Client: The target is a dihydroneopterin aldolase/epimerase domain-containing protein from Helicobacter.

Target sequence: MKTKQGVHIHNLVFEAILGILEFERLKPQKISVNLDLFYTQLPNKVYLDYMEIQELIQKMMQENQYLLIEDALKDLSHALKTRYKEITELYLKISKLEISPNSQVGASVKIRYESNL

Starting nanobody, numbered sequentially: QVQLQESGGGLVQPGGSLRLSCAASGLTSPLYVIGWFRQAPGKEREFVAMILWGFDIIDYADSVKGRFTISRDNGKNTVYLQMDSLKPEDTAVYYCAAANRPLTSAYRPEAYNSWGQGTQVTVSS

Predicted complex (target, then binder):
Amino acid sequence: MKTKQGVHIHNLVFEAILGILEFERLKPQKISVNLDLFYTQLPNKVYLDYMEIQELIQKMMQENQYLLIEDALKDLSHALKTRYKEITELYLKISKLEISPNSQVGASVKIRYESNL
Amino acid sequence: QVQLQESGGGLVQPGGSLRLSCAASGLTSPLYVIGWFRQAPGKEREFVAMILWGFDIIDYADSVKGRFTISRDNGKNTVYLQMDSLKPEDTAVYYCAAANRPLTSAYRPEAYNSWGQGTQVTVSS
């Protein structure tokens, strides 16, 4: 029996270099990452490891020093799908927590992967 | 700083197998990508396979899926390319390369800033 399972990582907060503004290139800022993904679990296959997924996200965000949030979204979603072919859909949001005194701003992607060849 | 050395090339008949090795030094992050590329005479360097070192994220060119297997040996800092069911079209100089850049760019040779010297693979009857 195949089942559809979810992995949810919410409010993953850490500092990273992110953004195109000169001060953003010089100093890390607080960001949050929110991930919801779903995958098909096949018989006798292990569940996806949400601690591994969290580690991957944080490491990539902290080391790659992305310019655009959209670049980070593209890179992270590609890495997750490449590592876990079972993923059928994901939602990923990255927010800058400190860039504006009155708001938190960010971008997201929602991807539904085709069952393809 | 990253140094790469390929070995294991040679002459093999169609249907045969070879295992290439890429000895790596200076990998300081689990986010290094080690890629295999190949260049046939008169052609551009093309993507074959890649592995994200610390997270075992592996991908292949469509032309080699199911025939080639990339792996690593943590104890030796070595990446392997096991090539099975070899065809004459696989004849090329094979290079390993390293990048510390976004994974989405790792399919293009321009993203890689460290390259090995290459090893010749010839598949001929």
């Amino acid at each position: 029996m195949k089942t559809k399972q979810g992995v949810h990582i919410h409010n993953l907060v850490f500092e990273a270099i992110l953004g195109i503004l000169e001060f953003e290139r010089l100093k890390p800022q607080k960001i949050s990452v929110n991930l919801d993904l779903f995958y098909t679990q096949l018989p006798n296959k292990v569940y996806l490891d949400y601690m591994e997924i969290q580690e991957l996200i944080q490491k990539m965000m902290q080391e790659n020093q992305y310019l655009l949030i959209e670049d980070a979204l593209k890179d992270l979603s590609h890495a997750l799908k490449t590592r876990y072919k079972e993923i059928t859909e994901l939602y990923l949001k990255i927010s800058k927590l400190e860039i504006s005194p009155n708001s938190q701003v960010g971008a997201s992607v929602k991807i539904r992967y085709e069952s393809n060849l | 700083q990253v140094q790469l050395q390929e070995s294991g090339g040679g002459l093999v008949q169609p249907g045969g197998s070879l295992r290439l090795s890429c000895a790596a030094s200076g990998l300081t992050s689990p986010l290094y990508v080690i890629g295999w590329f190949r260049q046939a005479p008169g052609k551009e360097r093309e993507f074959v396979a890649m592995i994200l070192w610390g997270f075992d994220i592996i991908d292949y060119a469509d032309s080699v899926k199911g025939r080639f297997t990339i792996s690593r040996d943590n104890g030796k800092n070595t990446v392997y390319l096991q090539m099975d069911s070899l065809k004459p079209e696989d004849t090329a100089v094979y290079y390993c390369a390293a990048a510390n850049r976004p994974l989405t760019s790792a399919y293009r040779p321009e993203a890689y800033n460290s390259w090995g010297q290459g090893t010749q693979v010839t598949v001929s009857s």

Consultant: All structures and binding effects here are computed rather than measured.

Client: The first candidate carries I57V/L103I. How does it fare?

Consultant: Predicted binding is improved, and it becomes the reference. In CDR2, V57 keeps isoleucine's contacts with target T82 and R83 but gives up L56 and A79. In CDR3, I103 keeps the backbone hydrogen bond to target D75 and the packing on A79, while leaving H78. Fewer contacts don't explain the gain, and neither substitution can be credited alone.

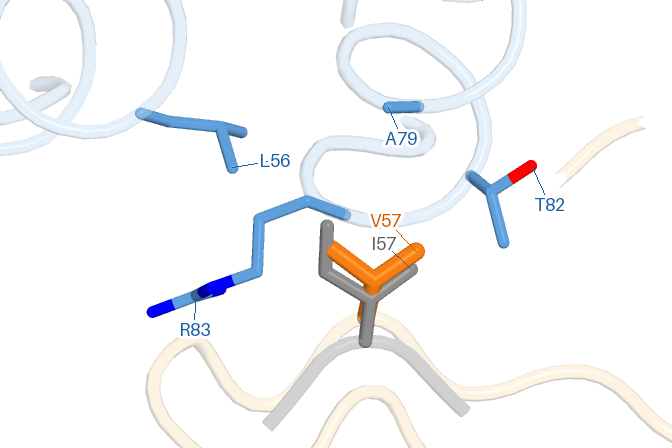
I57V near target L56, A79, T82 and R83, with the old side chain gray, the new one orange and target residues blue. Here and below, any dashes link polar atoms that lie close in one sampled model; the description keeps to bonds found in a majority of the models.

Client: What about L52V, in CDR2?

Consultant: Predicted binding is essentially unchanged, so the reference stays. Leucine only grazes target L56, and the shorter valine makes no lasting contact, so there seems little to lose. Binder I103 meanwhile shifts from target A79 to M60.

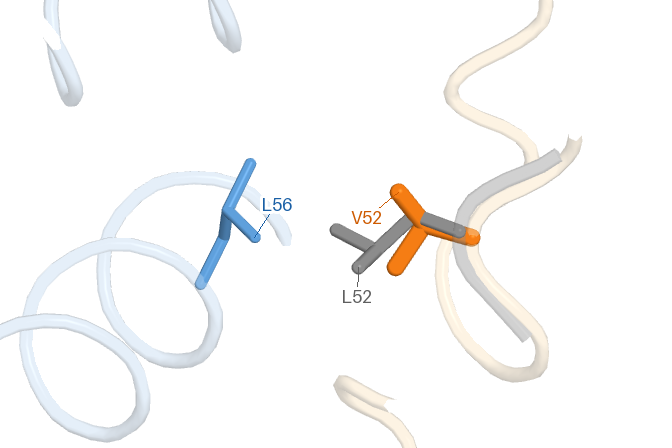
L52V beside target L56.

Client: And R101P/Y107R, both in CDR3?

Consultant: That candidate is far less likely to bind, by the model, and has no reliable pose. In the reference, R101 just brushes target N64, whereas Y107 packs against target H78 and hydrogen-bonds to it. Losing that ring could be costly, but so could constraining the loop with proline.

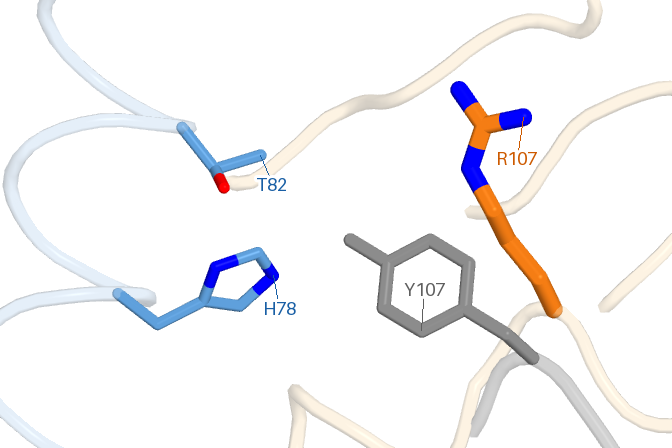
Y107R near target H78 and T82.

Client: What does V57N do?

Consultant: It leaves predicted binding about the same and is not kept. Asparagine preserves the packing on target T82 and R83, and hydrogen-bonds to T82 and the backbone of A79. Binder I58 also gains a backbone bond with T82. The new bonds may only repay the cost of taking polar groups out of water.

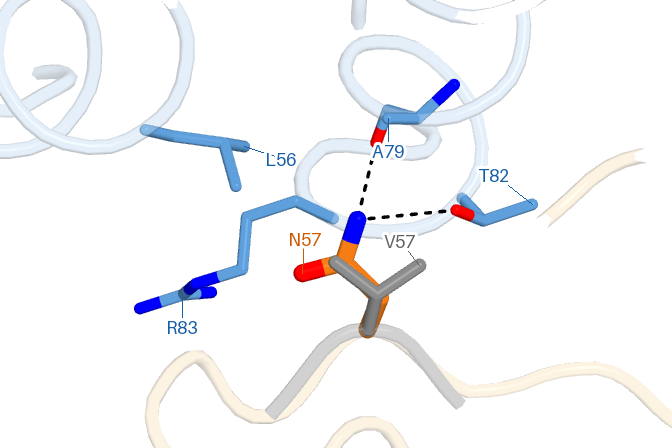
V57N among target L56, A79, T82 and R83.

Client: How about L31E, in CDR1?

Consultant: This is expected to reduce affinity sharply. Leucine lies against K59, M60 and E63 on a target helix, and with glutamate the model cannot settle on a pose. Despite the nearby lysine, a charge probably suits this spot poorly, since it would replace nonpolar packing and sit close to the acidic E63.

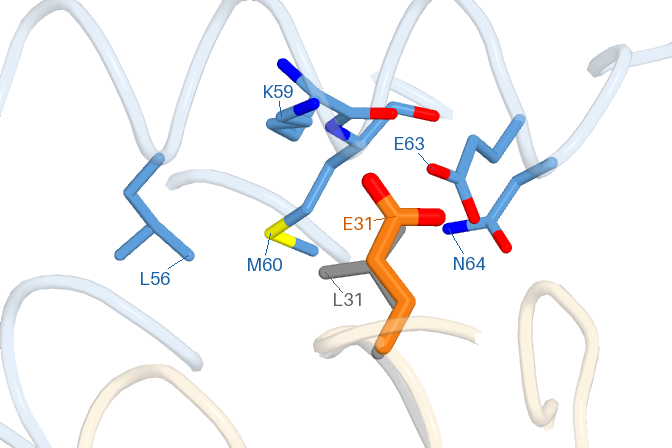
L31E laid onto the earlier pose, with target L56, K59, M60, E63 and N64.

Client: And S29P, in the same loop?

Consultant: Predicted binding hardly moves, and serine stays. Proline gives up the hydrogen bond to target E63, while the neighboring binder P30 picks up packing on that residue. Either the bond is worth little or the packing compensates.

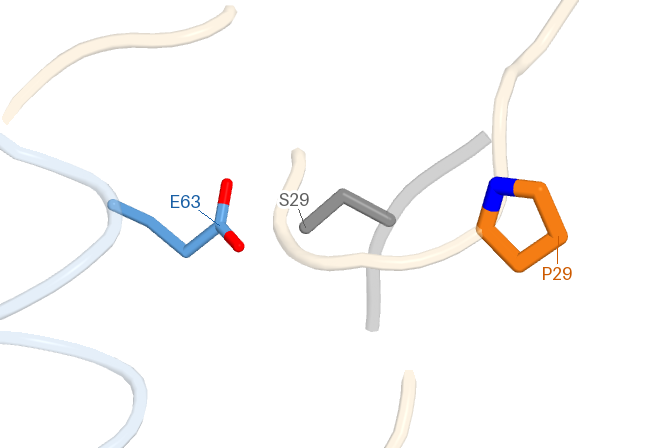
S29P beside target E63.

Client: What happens with A99S, in CDR3?

Consultant: Predicted binding is improved, so this joins I57V/L103I in the reference. Neither alanine nor serine has a steady contact with the target, and the only interface change is that binder I103 leaves target A79. The contacts don't explain the result, though the added hydroxyl might help support the loop's shape.

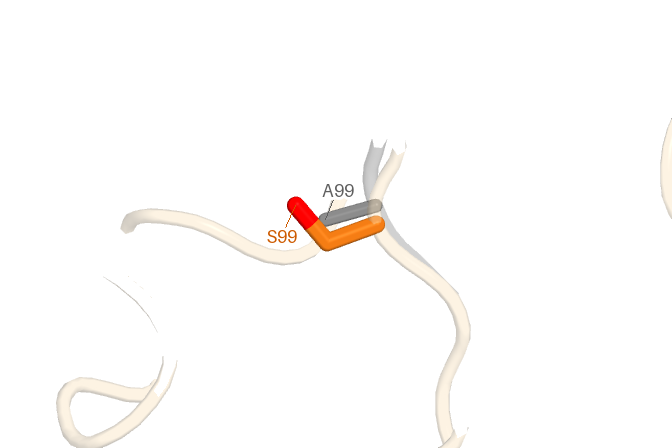
A99S, with no target residue close enough to draw.

Client: What of P102H, further along CDR3?

Consultant: Expected affinity is about level, and the reference stands. Proline packs on Y66 in a target loop. Histidine keeps that contact and also reaches target N64 and D75, but touching more surface brings no evident benefit.

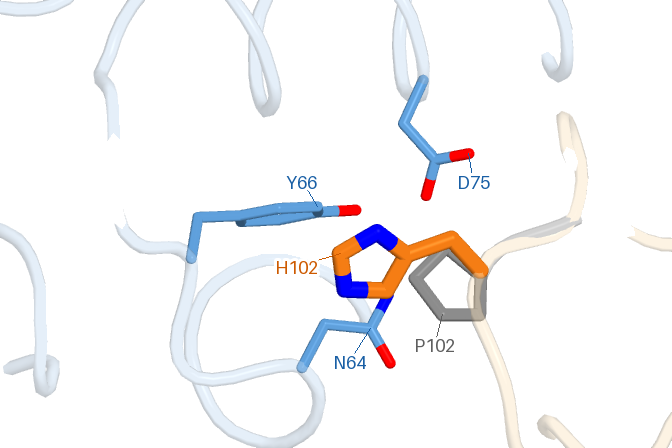
P102H with target N64, Y66 and D75.

Client: How does D59Q turn out, in CDR2?

Consultant: Predicted binding is greatly reduced, and no dependable pose emerges. The binder's aspartate packs on target T82. Glutamine is longer and uncharged, so either length or charge may matter, although that one contact hardly explains so large an effect.

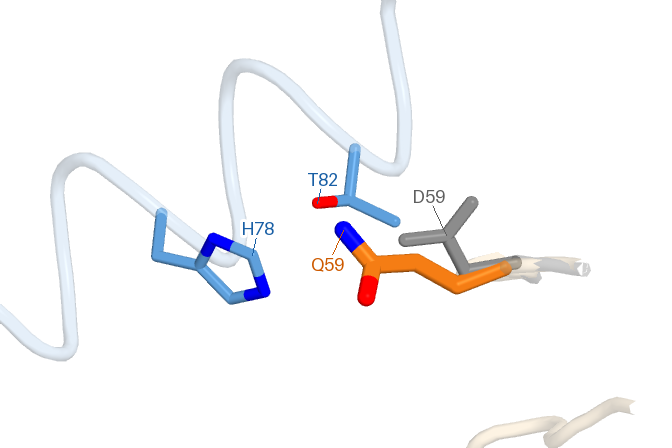
D59Q laid onto the earlier pose, near target H78 and T82.

Client: And I103Y?

Consultant: By the model, it is much less likely to bind. Tyrosine retains the backbone hydrogen bond to target D75 and adds packing on H78, A79 and T82. Even so, the ring may be too bulky to seat comfortably against a helix that accommodates leucine or isoleucine.

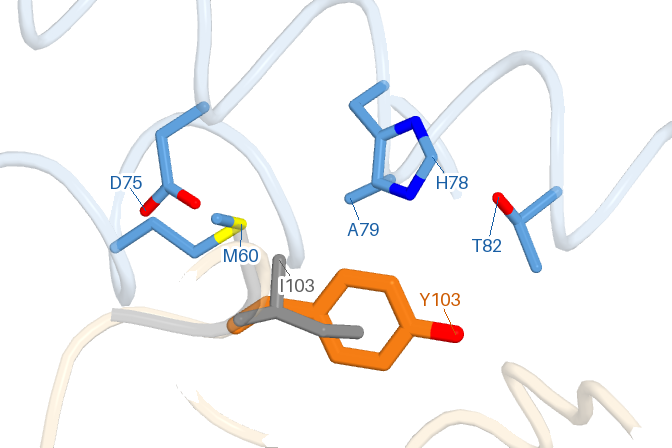
I103Y with target M60, D75, H78, A79 and T82.

Client: What comes of D59S/Y107W?

Consultant: The pair is expected to reduce affinity severely, and leaves the pose uncertain. Serine removes the carboxylate beside target T82, while tryptophan replaces the tyrosine at target H78 with a larger ring system lacking a hydroxyl. Either change could be responsible.

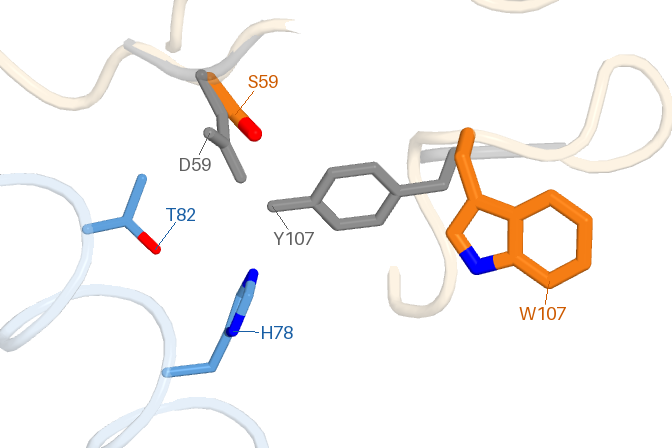
D59S/Y107W laid onto the earlier pose, near target H78 and T82.

Client: What about P102I?

Consultant: Predicted binding is reduced. Isoleucine loses the packing on target Y66 and only skims D75, although binder I103 gains a contact with target M60. Since both proline and histidine reach Y66, that contact plausibly matters more than proline's rigidity.

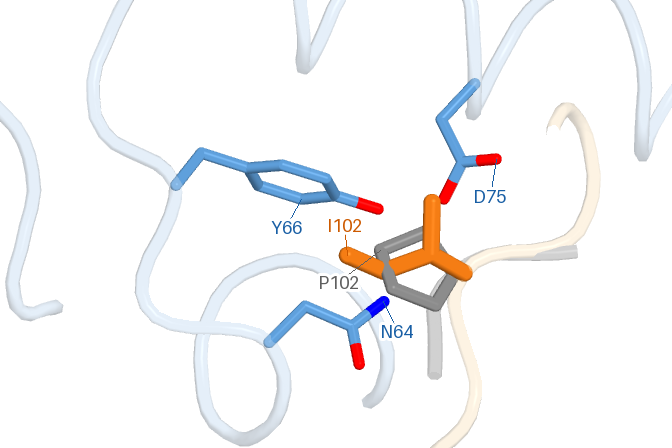
P102I near target N64, Y66 and D75.

Client: And F55Y, in CDR2?

Consultant: The model rates it less likely to bind. Phenylalanine spreads across target E55, L56 and K59. Tyrosine packs only on L56, with a backbone hydrogen bond to target R83. The extra hydroxyl may keep the ring from lying along the nonpolar stems of the two charged residues.

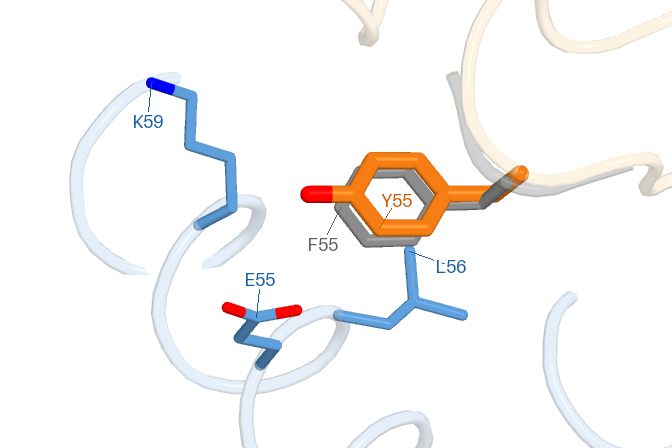
F55Y against target E55, L56 and K59.

Client: How does I103F/Y107P compare?

Consultant: Predicted binding is heavily reduced. F103 packs on target H78 and T82 but lacks the backbone bond to D75, and P107 loses tyrosine's hold on H78. Binder P30 also leaves target K59, and binder D59 leaves target T82. This fits the idea that rings suit position 103 poorly, but the proline could be equally at fault.

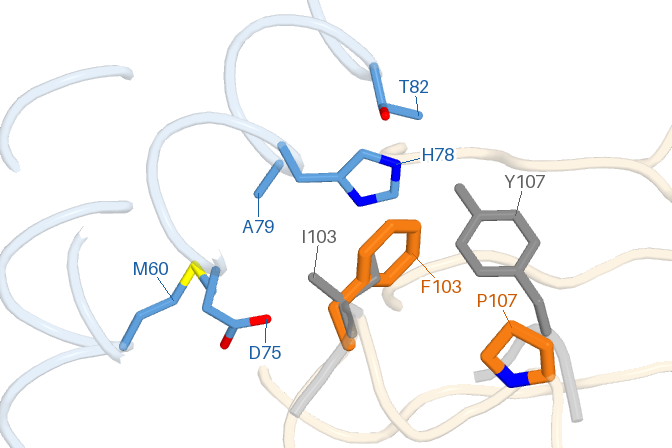
I103F/Y107P with target M60, D75, H78, A79 and T82.

Client: What does L52M give?

Consultant: It is expected to enhance affinity, and it enters the reference. Like leucine, methionine makes only glancing contact with target L56, so the contacts offer no explanation. Its flexible, unbranched chain may fit better at the edge of the interface.

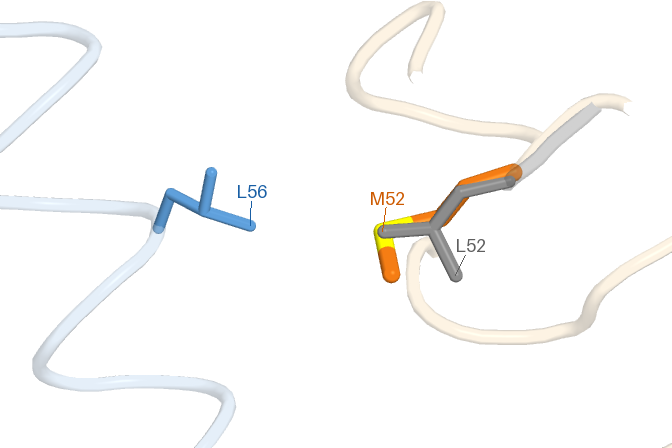
L52M beside target L56.

Client: And L31Y/D59W?

Consultant: This candidate is far less likely to bind, according to the model, which finds no convincing pose. Large aromatics replace the leucine on target K59, M60 and E63 and the aspartate on target T82. Crowding is plausible at either site, and the effects cannot be separated.

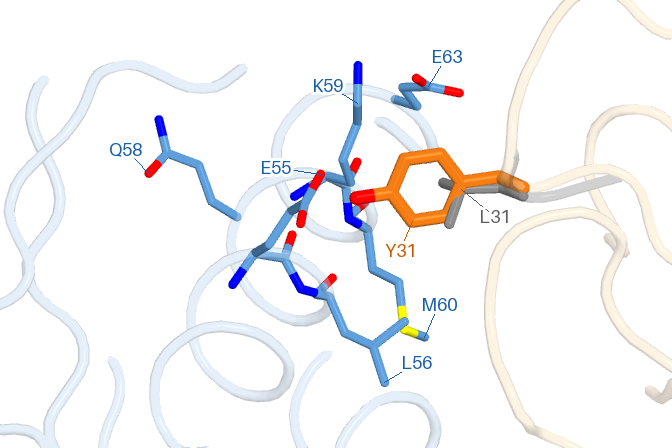
L31Y laid onto the earlier pose, with target E55, L56, Q58, K59, M60 and E63.

Client: What about Y107I?

Consultant: Predicted binding is reduced. Isoleucine neither packs on target H78 nor hydrogen-bonds to it, and the interface rearranges. Binder F55 trades target K59 and R83 for E52, and binder T104 loses a hydrogen bond to target D75. New packing by binder D56 on target R83, and by binder I103 on H78, apparently falls short. As a single substitution, this suggests that the tyrosine itself helps hold the pose.

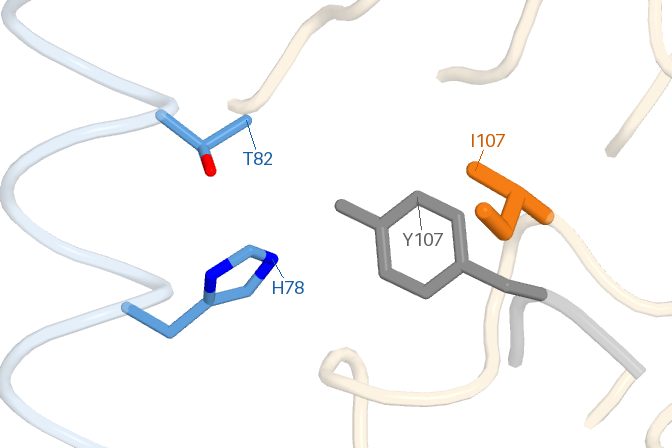
Y107I near target H78 and T82.

Client: And S29N/Y107P?

Consultant: A large reduction in affinity is expected. N29 only brushes target E63, where serine made a hydrogen bond, and P107 has no stable target contact, though binder I103 moves onto target H78. Because S29P was tolerated and Y107I was not, position 107 is the likelier cause, but this pair cannot establish that.

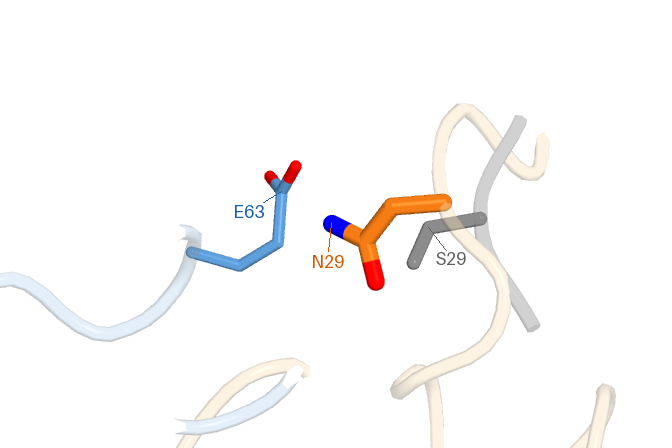
S29N beside target E63.

Client: Which design is best overall?

Consultant: The one carrying L52M/I57V/A99S/L103I. Its predicted binding is greatly improved over the start, and its interface is modelled with confidence.

Its sequence: QVQLQESGGGLVQPGGSLRLSCAASGLTSPLYVIGWFRQAPGKEREFVAMIMWGFDVIDYADSVKGRFTISRDNGKNTVYLQMDSLKPEDTAVYYCAASNRPITSAYRPEAYNSWGQGTQVTVSS

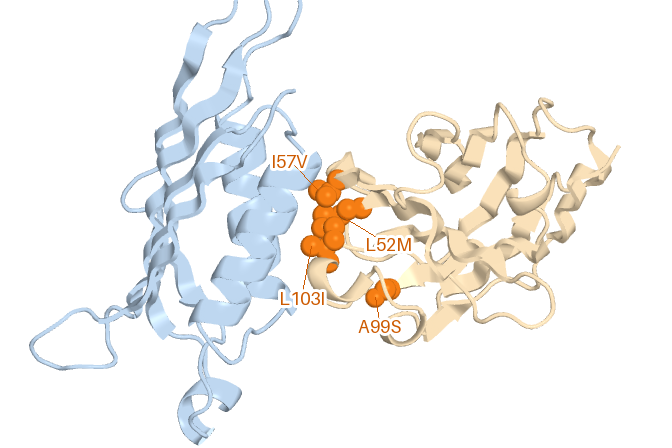
The final complex, target pale blue and binder pale orange, with side chains that differ from the start as orange spheres.

Client: What does this target want from a binder?

Consultant: The predictions favor close-fitting contacts along a mostly helical surface. On the stretch from target E55 to E63, they favor leucine at binder position 31 and phenylalanine at 55. On the stretch from target K74 to R83, they favor a compact valine or asparagine at binder 57, aspartate at 59, an aliphatic residue such as isoleucine at 103, and tyrosine at 107 to meet target H78. Binder I103 and the unvaried T104 both hydrogen-bond to target D75. Binder 102 does best with proline or histidine, which reach target Y66.

Binder methionine 52 and serine 99 are favored despite little or no target contact, while position 29 can spare its hydrogen bond. The predictions argue against glutamate at binder 31, a hydroxyl on the ring at 55, glutamine at 59, isoleucine at 102, aromatic bulk at 103 and giving up the tyrosine at 107. Adding contacts does not by itself improve predicted binding.